# Antibody contacts on the helical face of a TipAS domain

The target, a bacterial TipAS antibiotic-recognition domain-containing protein, presents a mostly helical site where leucines and aromatic rings lie beside acidic and basic side chains. An antibody Fv has to cover the nonpolar surface while leaving those charges either solvated or suitably paired. Nothing here is measured in a laboratory: structures and outcomes alike are computed.

Target sequence: YDTWKALDAELRQRLEAAVQAGILPEGAEGRALCELHRRWLAMTTPGMDPDKHRGIAELYVLDERFTQYYDRTVPGCARFLRDAVAR

Starting Fv: VH: EVQLVESGGGLVKPGGSLRLSCAASGFTFSNNFMNWVRQAPGKGLEWVGRIVPKGHTLPTDYAAPVKGRFTISRDDSKNTLYLQMNSLKSEDTAVYYCTTDEYYKGRTIYFAYWGQGTLVTVSS VL: QSVLTQPPSVSGAPGQRVTISCTGSSSNSDLDFPVYWYQQLPGTAPKLIIYGNSNRRSGVPDRFSASKSGPSASLAITGLQAEDEADYYCQSLDQILPTADVFGTGTKVTVL

This is the structural model for those sequences.
Amino acid sequence: YDTWKALDAELRQRLEAAVQAGILPEGAEGRALCELHRRWLAMTTPGMDPDKHRGIAELYVLDERFTQYYDRTVPGCARFLRDAVAR
Amino acid sequence: EVQLVESGGGLVKPGGSLRLSCAASGFTFSNNFMNWVRQAPGKGLEWVGRIVPKGHTLPTDYAAPVKGRFTISRDDSKNTLYLQMNSLKSEDTAVYYCTTDEYYKGRTIYFAYWGQGTLVTVSS
Amino acid sequence: QSVLTQPPSVSGAPGQRVTISCTGSSSNSDLDFPVYWYQQLPGTAPKLIIYGNSNRRSGVPDRFSASKSGPSASLAITGLQAEDEADYYCQSLDQILPTADVFGTGTKVTVL
Repeated sequence: YDTWKALDAELRQRLEAAVQAGILPEGAEGRALCELHRRWLAMTTPGMDPDKHRGIAELYVLDERFTQYYDRTVPGCARFLRDAVAR
Repeated sequence: EVQLVESGGGLVKPGGSLRLSCAASGFTFSNNFMNWVRQAPGKGLEWVGRIVPKGHTLPTDYAAPVKGRFTISRDDSKNTLYLQMNSLKSEDTAVYYCTTDEYYKGRTIYFAYWGQGTLVTVSS
Repeated sequence: QSVLTQPPSVSGAPGQRVTISCTGSSSNSDLDFPVYWYQQLPGTAPKLIIYGNSNRRSGVPDRFSASKSGPSASLAITGLQAEDEADYYCQSLDQILPTADVFGTGTKVTVL
């Protein structure tokens, strides 16, 4: 639980910083955010594989409830995360 | 006038299979997310699963109690949503509703339209 | 998986105000996603009445209102009428299992 909350907070902070800095999702920070997001999901979702991970991230741009969640402070976070995971 | 009409409910023994259909009209079916929601007699609403429009890599998503046993599919040419239910248990006894979203002034309104439901009874 | 907990029942006399709470399974976690409210009259399918925390759907009387604060959401019915006797459900995305939708446990409103 505490580890799960800590990963969530780190993910949100680094994702927002990356988008604000204009970093491309294809680079090292994008790969790090992809792995951080996968670890966060794996704590609550058994059977996390690359296809399931990509599918969940795709939903963040398809379902505006998730888009608004990630974009609540810095616009573009949901798309950045989707693009980082889609690699 | 959005309409959703479920059919295919009935009595089935434990371990059996049943296929539900939902005939849709009054909206562009191929563009909509579709859901199944169920309600056991005298109980609350339970989300069963969601299918997205074709052309996306997102797999169909299911609630844990039905994962691996239920399969949602769609036929956009017939404006029809399906629920294939296998390995049925007494806990699956419920009214099954087909639902979809409304898109209104640039916003999505989730679970906005509901059919009347179809009853599935799983009993020995 | 997360649970949205509602009181099993609330009651009021005609003209009174009733409120229905909707609380996430972790009481120290805010509800991060929008909350929706559904009315289910006896023998009928659910009907959406409130979307996006506080927006009334077209045709819903303004005596229905809703809000969300911190770990919980609330539906209020003022000027309670006999036709308001129904089951009410909140709905949101699962706070723990990503991509899953969750309905609240349901509240029966009784008009005395």

Numbering runs sequentially along each chain. Each variant is built on, and compared with, the best design so far, called the incumbent.

## The nonpolar patch and the light-chain rim

Heavy-chain F33N replaces a CDR-H1 ring that rests on target Leu59 and Leu62. Given this mutation, the Fv is predicted to bind worse. The variant cannot be placed reliably, but a small polar amide is plausibly a poor cover for two leucines.

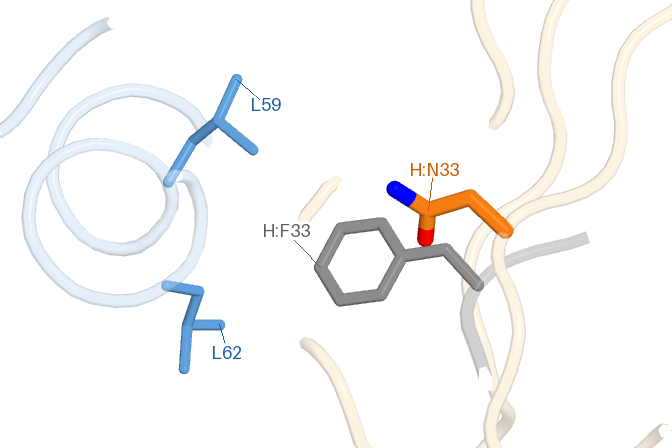
Heavy-chain F33N, with the old side chain in gray, the new one in orange, and target Leu59 and Leu62 in blue. Each close-up shows one of several predicted models, with close polar atoms joined by dashes; a bond that most other predictions lack is treated as absent in the text.

Light-chain N28H alters a CDR-L1 residue with no consistent target contact. Predicted affinity is about the same, and the incumbent stays. The histidine grazes target Tyr1, while heavy-chain Thr108 loses a hydrogen bond to target Glu64, with no evident net effect.

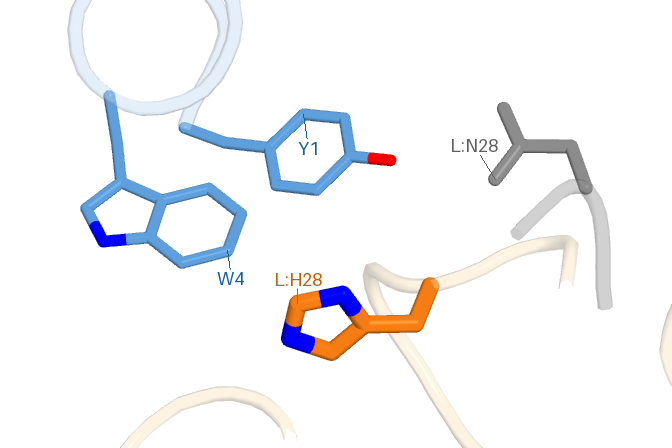
Light-chain N28H near target Tyr1 and Trp4, with the old binder overlaid on the new pose.

Light-chain N28M+F33W+P34E+P98W spans two loops. On the light chain, Asn28 has no regular partner, Phe33 covers target Arg65, Phe66 and Tyr69, Pro34 brushes target Arg65, and Pro98 meets target Leu41. Set against the incumbent, modelled affinity comes out far behind. No dependable pose emerges. Two bulky indoles may crowd the site, or losing two prolines may loosen the loops, but no single mutation can be blamed.

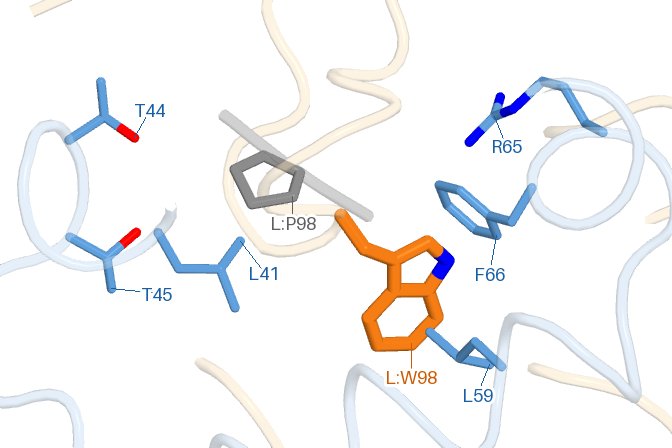
Light-chain P98W among target Leu41, Thr44, Thr45, Leu59, Arg65 and Phe66.

## Around target Arg65

Light-chain D101E lengthens the CDR-L3 acid that forms a salt bridge with target Arg65. The prediction is improved binding, and this variant becomes the incumbent. Glutamate keeps the bridge, although it also lies near the like charge of target Asp63. Its extra methylene may let the carboxylate meet the arginine with less strain.

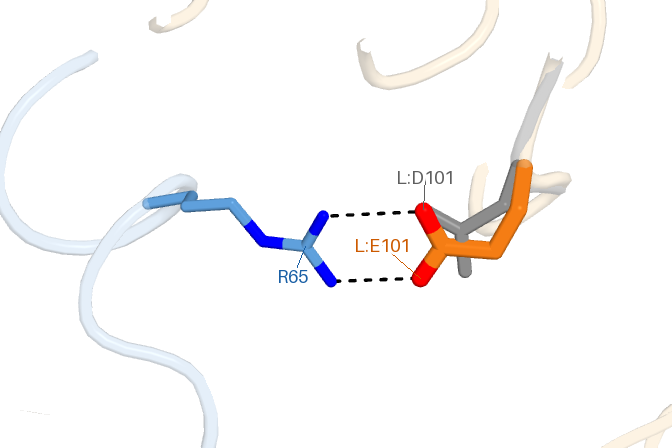
Light-chain D101E beside target Arg65.

Heavy-chain R50N comes with light-chain D32E+L93Y. Heavy-chain Arg50 sits near the like charge of target Arg65. Light-chain Asp32 touches target Tyr69 and pairs with target Arg72, and light-chain Leu93 lies against target Arg65 and Phe66. Computed binding strength is far lower than the incumbent's. The pose is uncertain, so contacts cannot explain the loss. Any relief of charge repulsion is apparently outweighed, perhaps by tyrosine's bulk in a space that suits leucine.

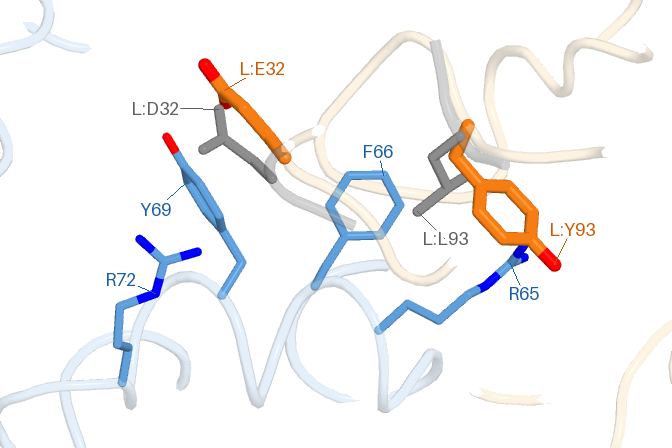
Light-chain D32E+L93Y near target Arg65, Phe66, Tyr69 and Arg72, with the variant overlaid on the earlier pose.

## CDR-H2, CDR-L3 and the periphery

Heavy-chain T57I+L58Y comes with light-chain T99G. Heavy-chain Thr57 has no lasting contact, heavy-chain Leu58 rests on target Gly55 and Leu59, and light-chain Thr99 meets target Ile56 and Leu59. With these mutations in place, predicted affinity is higher, and all three carry forward.

Heavy-chain Ile57 now reaches target Arg54, heavy-chain Tyr58 lies against target Asp51 and Lys52, and light-chain Gly99 only skims target Leu59 and Phe66. Heavy-chain Asp61 gains a salt bridge to target Lys52, and heavy-chain Arg50 is no longer close to target Arg65. Isoleucine may add useful nonpolar contact while glycine lets the loops settle, though their effects are not separated.

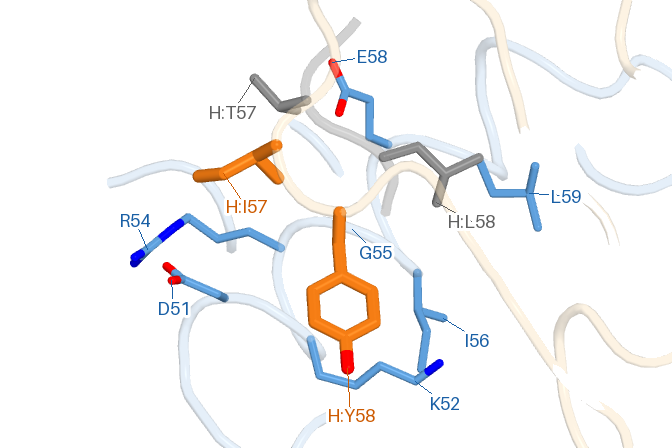
Heavy-chain T57I+L58Y along target Asp51, Lys52, Arg54, Gly55, Ile56, Glu58 and Leu59.

Heavy-chain Y58L+P59Q comes with light-chain L97I+A100L. Heavy-chain Tyr58 contacts target Asp51 and Lys52, light-chain Leu97 contacts target Thr44, and the other two positions have no stable partner. Modelled affinity comes out ahead, making this the incumbent.

The restored heavy-chain Leu58 covers target Gly55 and Ile56, and heavy-chain Ile57 also reaches that glycine. Light-chain Ile97 grazes target Thr44 and Thr45, while heavy-chain Gln59 and light-chain Leu100 remain unengaged. Glycine leaves a helix backbone exposed, so closer aliphatic packing there may explain the gain, which comes even though heavy-chain Arg50 is again near target Arg65.

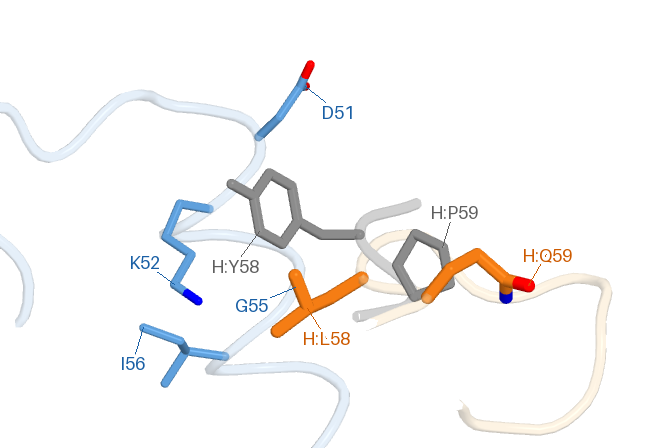
Heavy-chain Y58L+P59Q near target Asp51, Lys52, Gly55 and Ile56.

Heavy-chain N31S+E102L+Y104T changes CDR-H1 and CDR-H3 residues that do not consistently reach the target. Given these mutations, the Fv is expected to bind about as well, and the incumbent stays. The replacements are equally unengaged, which probably explains why removing a charge and a ring matters so little.

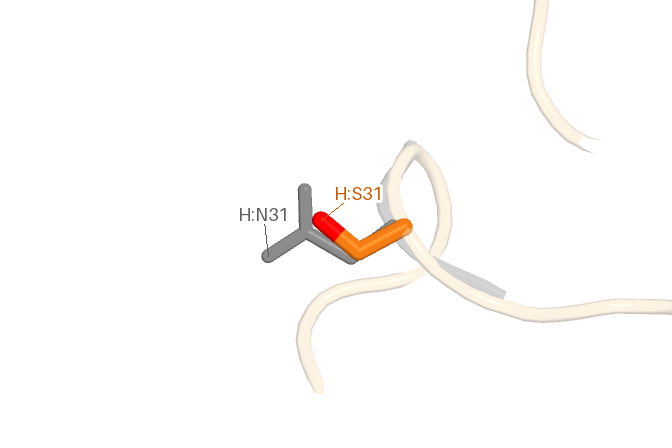
Heavy-chain N31S, with no target residue close enough to draw.

Heavy-chain K105G comes with light-chain I97L+G99L. Heavy-chain Lys105 has no regular contact, light-chain Ile97 brushes target Thr44 and Thr45, and light-chain Gly99 skims target Leu59 and Phe66. Predicted affinity is greatly diminished.

Light-chain Leu97 and Leu99 meet target Thr44 and Ile56, respectively. Heavy-chain Gln59 and Thr60 gain contacts, but heavy-chain His56 and Ile57 lose their hydrogen bonds to target Glu58. One reading is that bulk in place of the light-chain glycine shifts the target helix against CDR-H2, although the other mutations may contribute.

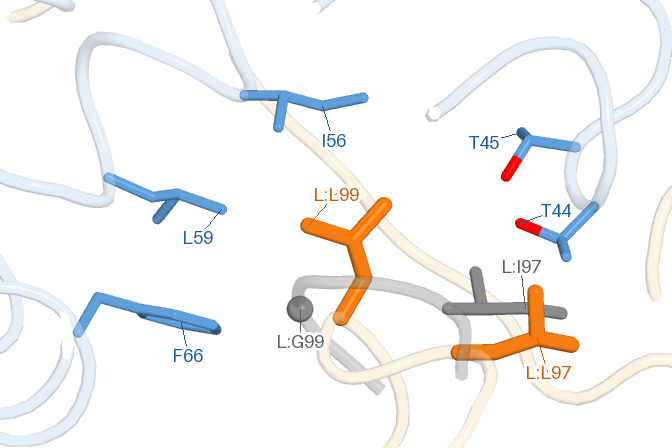
Light-chain I97L+G99L near target Thr44, Thr45, Ile56, Leu59 and Phe66.

## The target's acidic residues and nearby heavy-chain loops

Heavy-chain Y110W comes with light-chain Q95H+I96R. Heavy-chain Tyr110 lies across target Asp63, Glu64 and Arg65, hydrogen-bonding to the aspartate and to the glutamate's backbone. Light-chain Gln95 grazes target Trp4, and light-chain Ile96 rests on target Trp4 and Thr44. The model predicts impaired binding.

Heavy-chain Trp110 still touches target Asp63 and Arg65 but makes neither hydrogen bond. Light-chain His95 contacts target Trp4 and Trp40 and hydrogen-bonds to target Tyr69. Light-chain Arg96 keeps the isoleucine's partners and adds a backbone hydrogen bond to target Thr44. Losing the tyrosine's polar contacts plausibly outweighs these additions.

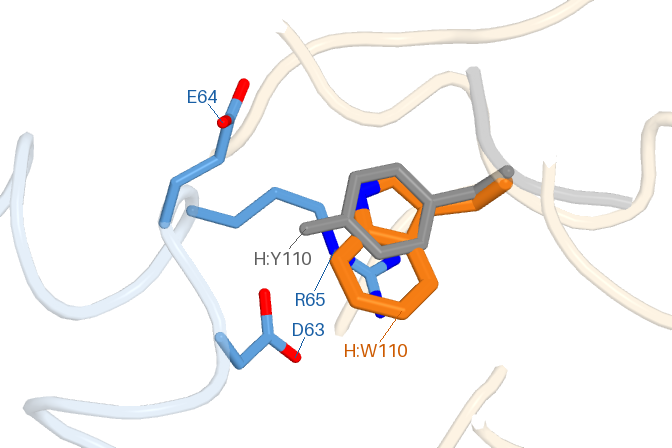
Heavy-chain Y110W against target Asp63, Glu64 and Arg65.

Heavy-chain F33L+H56P+L58I comes with light-chain Q91L. On the heavy chain, Phe33 covers target Leu59 and Leu62, His56 hydrogen-bonds to target Glu58 and touches target Leu62, and Leu58 covers target Gly55 and Ile56. Light-chain Gln91 brushes target Arg65. Computed binding strength is far below the incumbent's.

None of the replacements holds a contact, and heavy-chain Ile57 loses its hold on target Gly55 and Glu58. New packing by heavy-chain Val52 and Gln59 does not compensate. Proline cannot donate histidine's hydrogen bond and may distort CDR-H2, though the cause is not isolated.

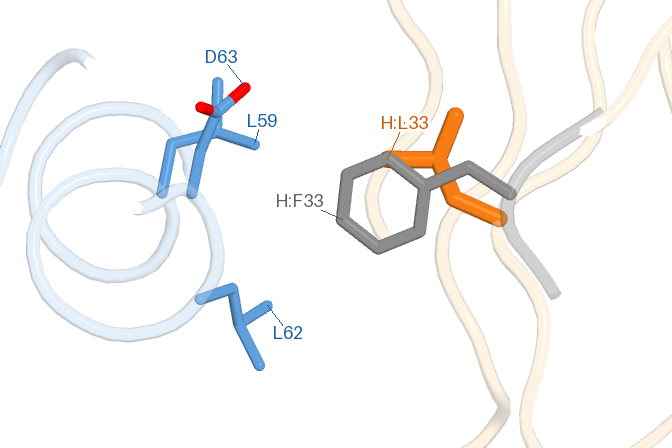
Heavy-chain F33L near target Leu59, Leu62 and Asp63.

Heavy-chain T108L replaces a CDR-H3 residue that sits against target Glu64 and hydrogen-bonds to it through both side chain and backbone. Once leucine is there, expected affinity is lower. It only grazes target Leu62 and Glu64, and CDR-H2 contacts rearrange, with heavy-chain Ile57 losing its backbone bond to target Glu58. A small hydroxyl side chain probably suits the carboxylate better than a larger hydrocarbon does.

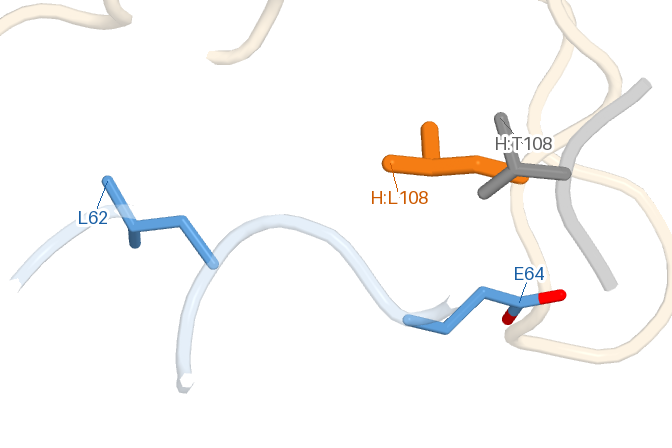
Heavy-chain T108L beside target Leu62 and Glu64.

Heavy-chain N31S, now alone, changes a residue without a consistent target partner. Modelled affinity comes out about even, and the incumbent stays. Serine finds no partner either, as expected for a position outside the contact surface.

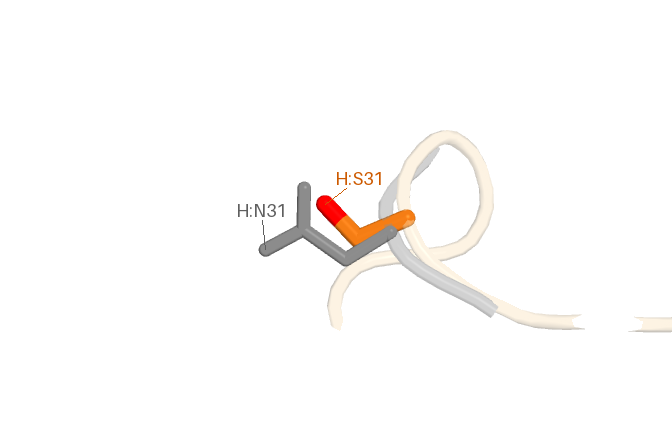
Heavy-chain N31S, with no target residue within drawing range.

## The light chain and the target's aromatic residues

Light-chain D32P+F33L+P98A+G99L alters both contacting light-chain loops. In CDR-L1, Asp32 touches target Tyr69, and Phe33 covers target Arg65, Phe66 and Tyr69. In CDR-L3, Pro98 nestles among target Trp40, Leu41, Ile56 and Phe66, while Gly99 skims target Leu59 and Phe66. Given these mutations, the Fv is predicted to bind worse.

Light-chain Pro32 keeps target Tyr69, and light-chain Leu99 presses on the glycine's former neighbours. However, light-chain Leu33 loses target Arg65, light-chain Ala98 retains only target Ile56, and heavy-chain Phe33 loses target Leu59. Thinner coverage of the nonpolar cluster and crowding at light-chain position 99 are both plausible causes.

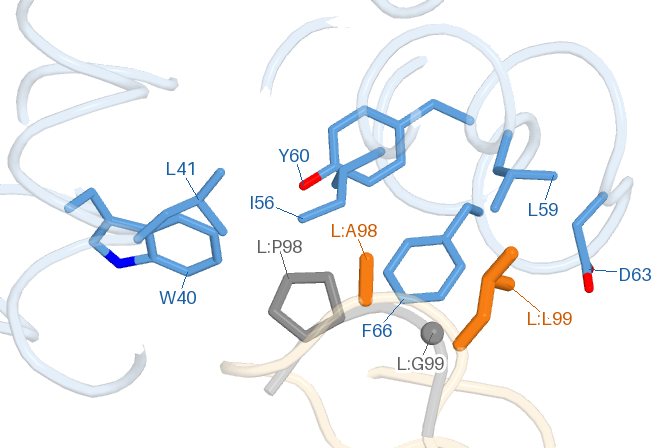
Light-chain P98A+G99L among target Trp40, Leu41, Ile56, Leu59 and Phe66.

Light-chain I96Y changes a residue lying on target Trp4 and Thr44. Predicted affinity is essentially retained, and the incumbent stays. Tyrosine keeps both partners and makes a backbone hydrogen bond to the threonine, while heavy-chain Thr108 and Tyr110 lose packing against target Glu64. The position seems to have room for a ring without profiting from it.

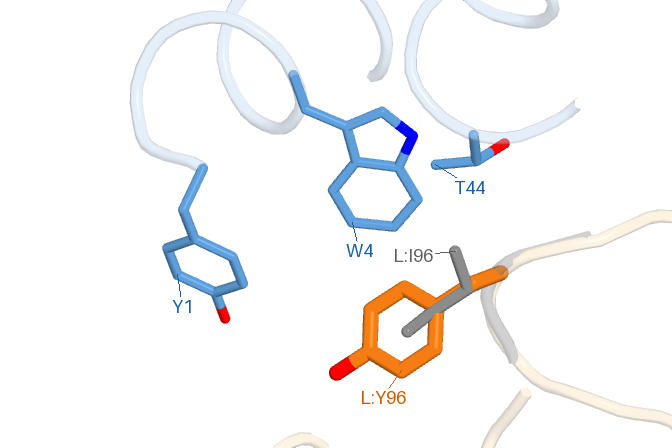
Light-chain I96Y near target Tyr1, Trp4 and Thr44.

## The whole interface

The best design carries heavy-chain T57I+P59Q and light-chain L97I+T99G+A100L+D101E. It is predicted to bind far better than the starting Fv, with moderate confidence in the modelled interface.

Final Fv: VH: EVQLVESGGGLVKPGGSLRLSCAASGFTFSNNFMNWVRQAPGKGLEWVGRIVPKGHILQTDYAAPVKGRFTISRDDSKNTLYLQMNSLKSEDTAVYYCTTDEYYKGRTIYFAYWGQGTLVTVSS VL: QSVLTQPPSVSGAPGQRVTISCTGSSSNSDLDFPVYWYQQLPGTAPKLIIYGNSNRRSGVPDRFSASKSGPSASLAITGLQAEDEADYYCQSLDQIIPGLEVFGTGTKVTVL

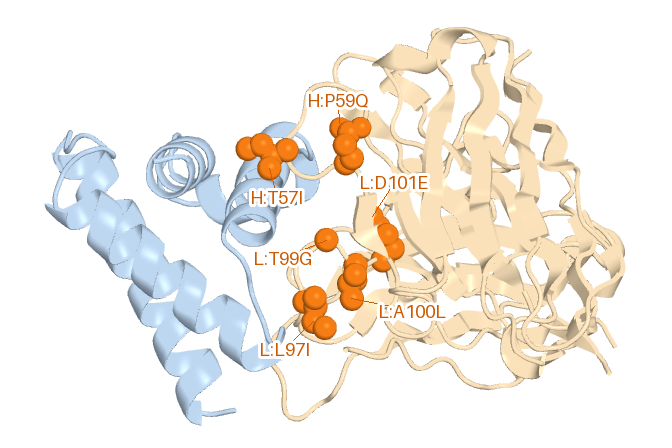
The final complex, with the target in pale blue, the binder in pale orange, and side chains that differ from the start as orange spheres.

The predictions favor nonpolar cover from both chains. Heavy-chain Phe33 supplies a ring for target Leu59 and Leu62, and aliphatic heavy-chain residues 57 and 58 lie around target Gly55. Light-chain Phe33, Leu93 and Pro98 surround target Phe66, with glycine apparently preferred at light-chain position 99. Of these, only heavy-chain Phe33 is tested alone.

For the target's charges, the predictions favor glutamate at light-chain position 101 opposite target Arg65, hydroxyl-bearing heavy-chain Thr108 and Tyr110 at target Glu64 and Asp63, and heavy-chain His56 at target Glu58. The first two are supported by single mutations, the others only by combined variants. Heavy-chain position 31 and light-chain positions 28 and 96 tolerate the single mutations tried. The computed results argue against trading those hydrogen bonds for bulk, shrinking the contacting phenylalanines, replacing light-chain Pro98, or filling light-chain position 99 with leucine.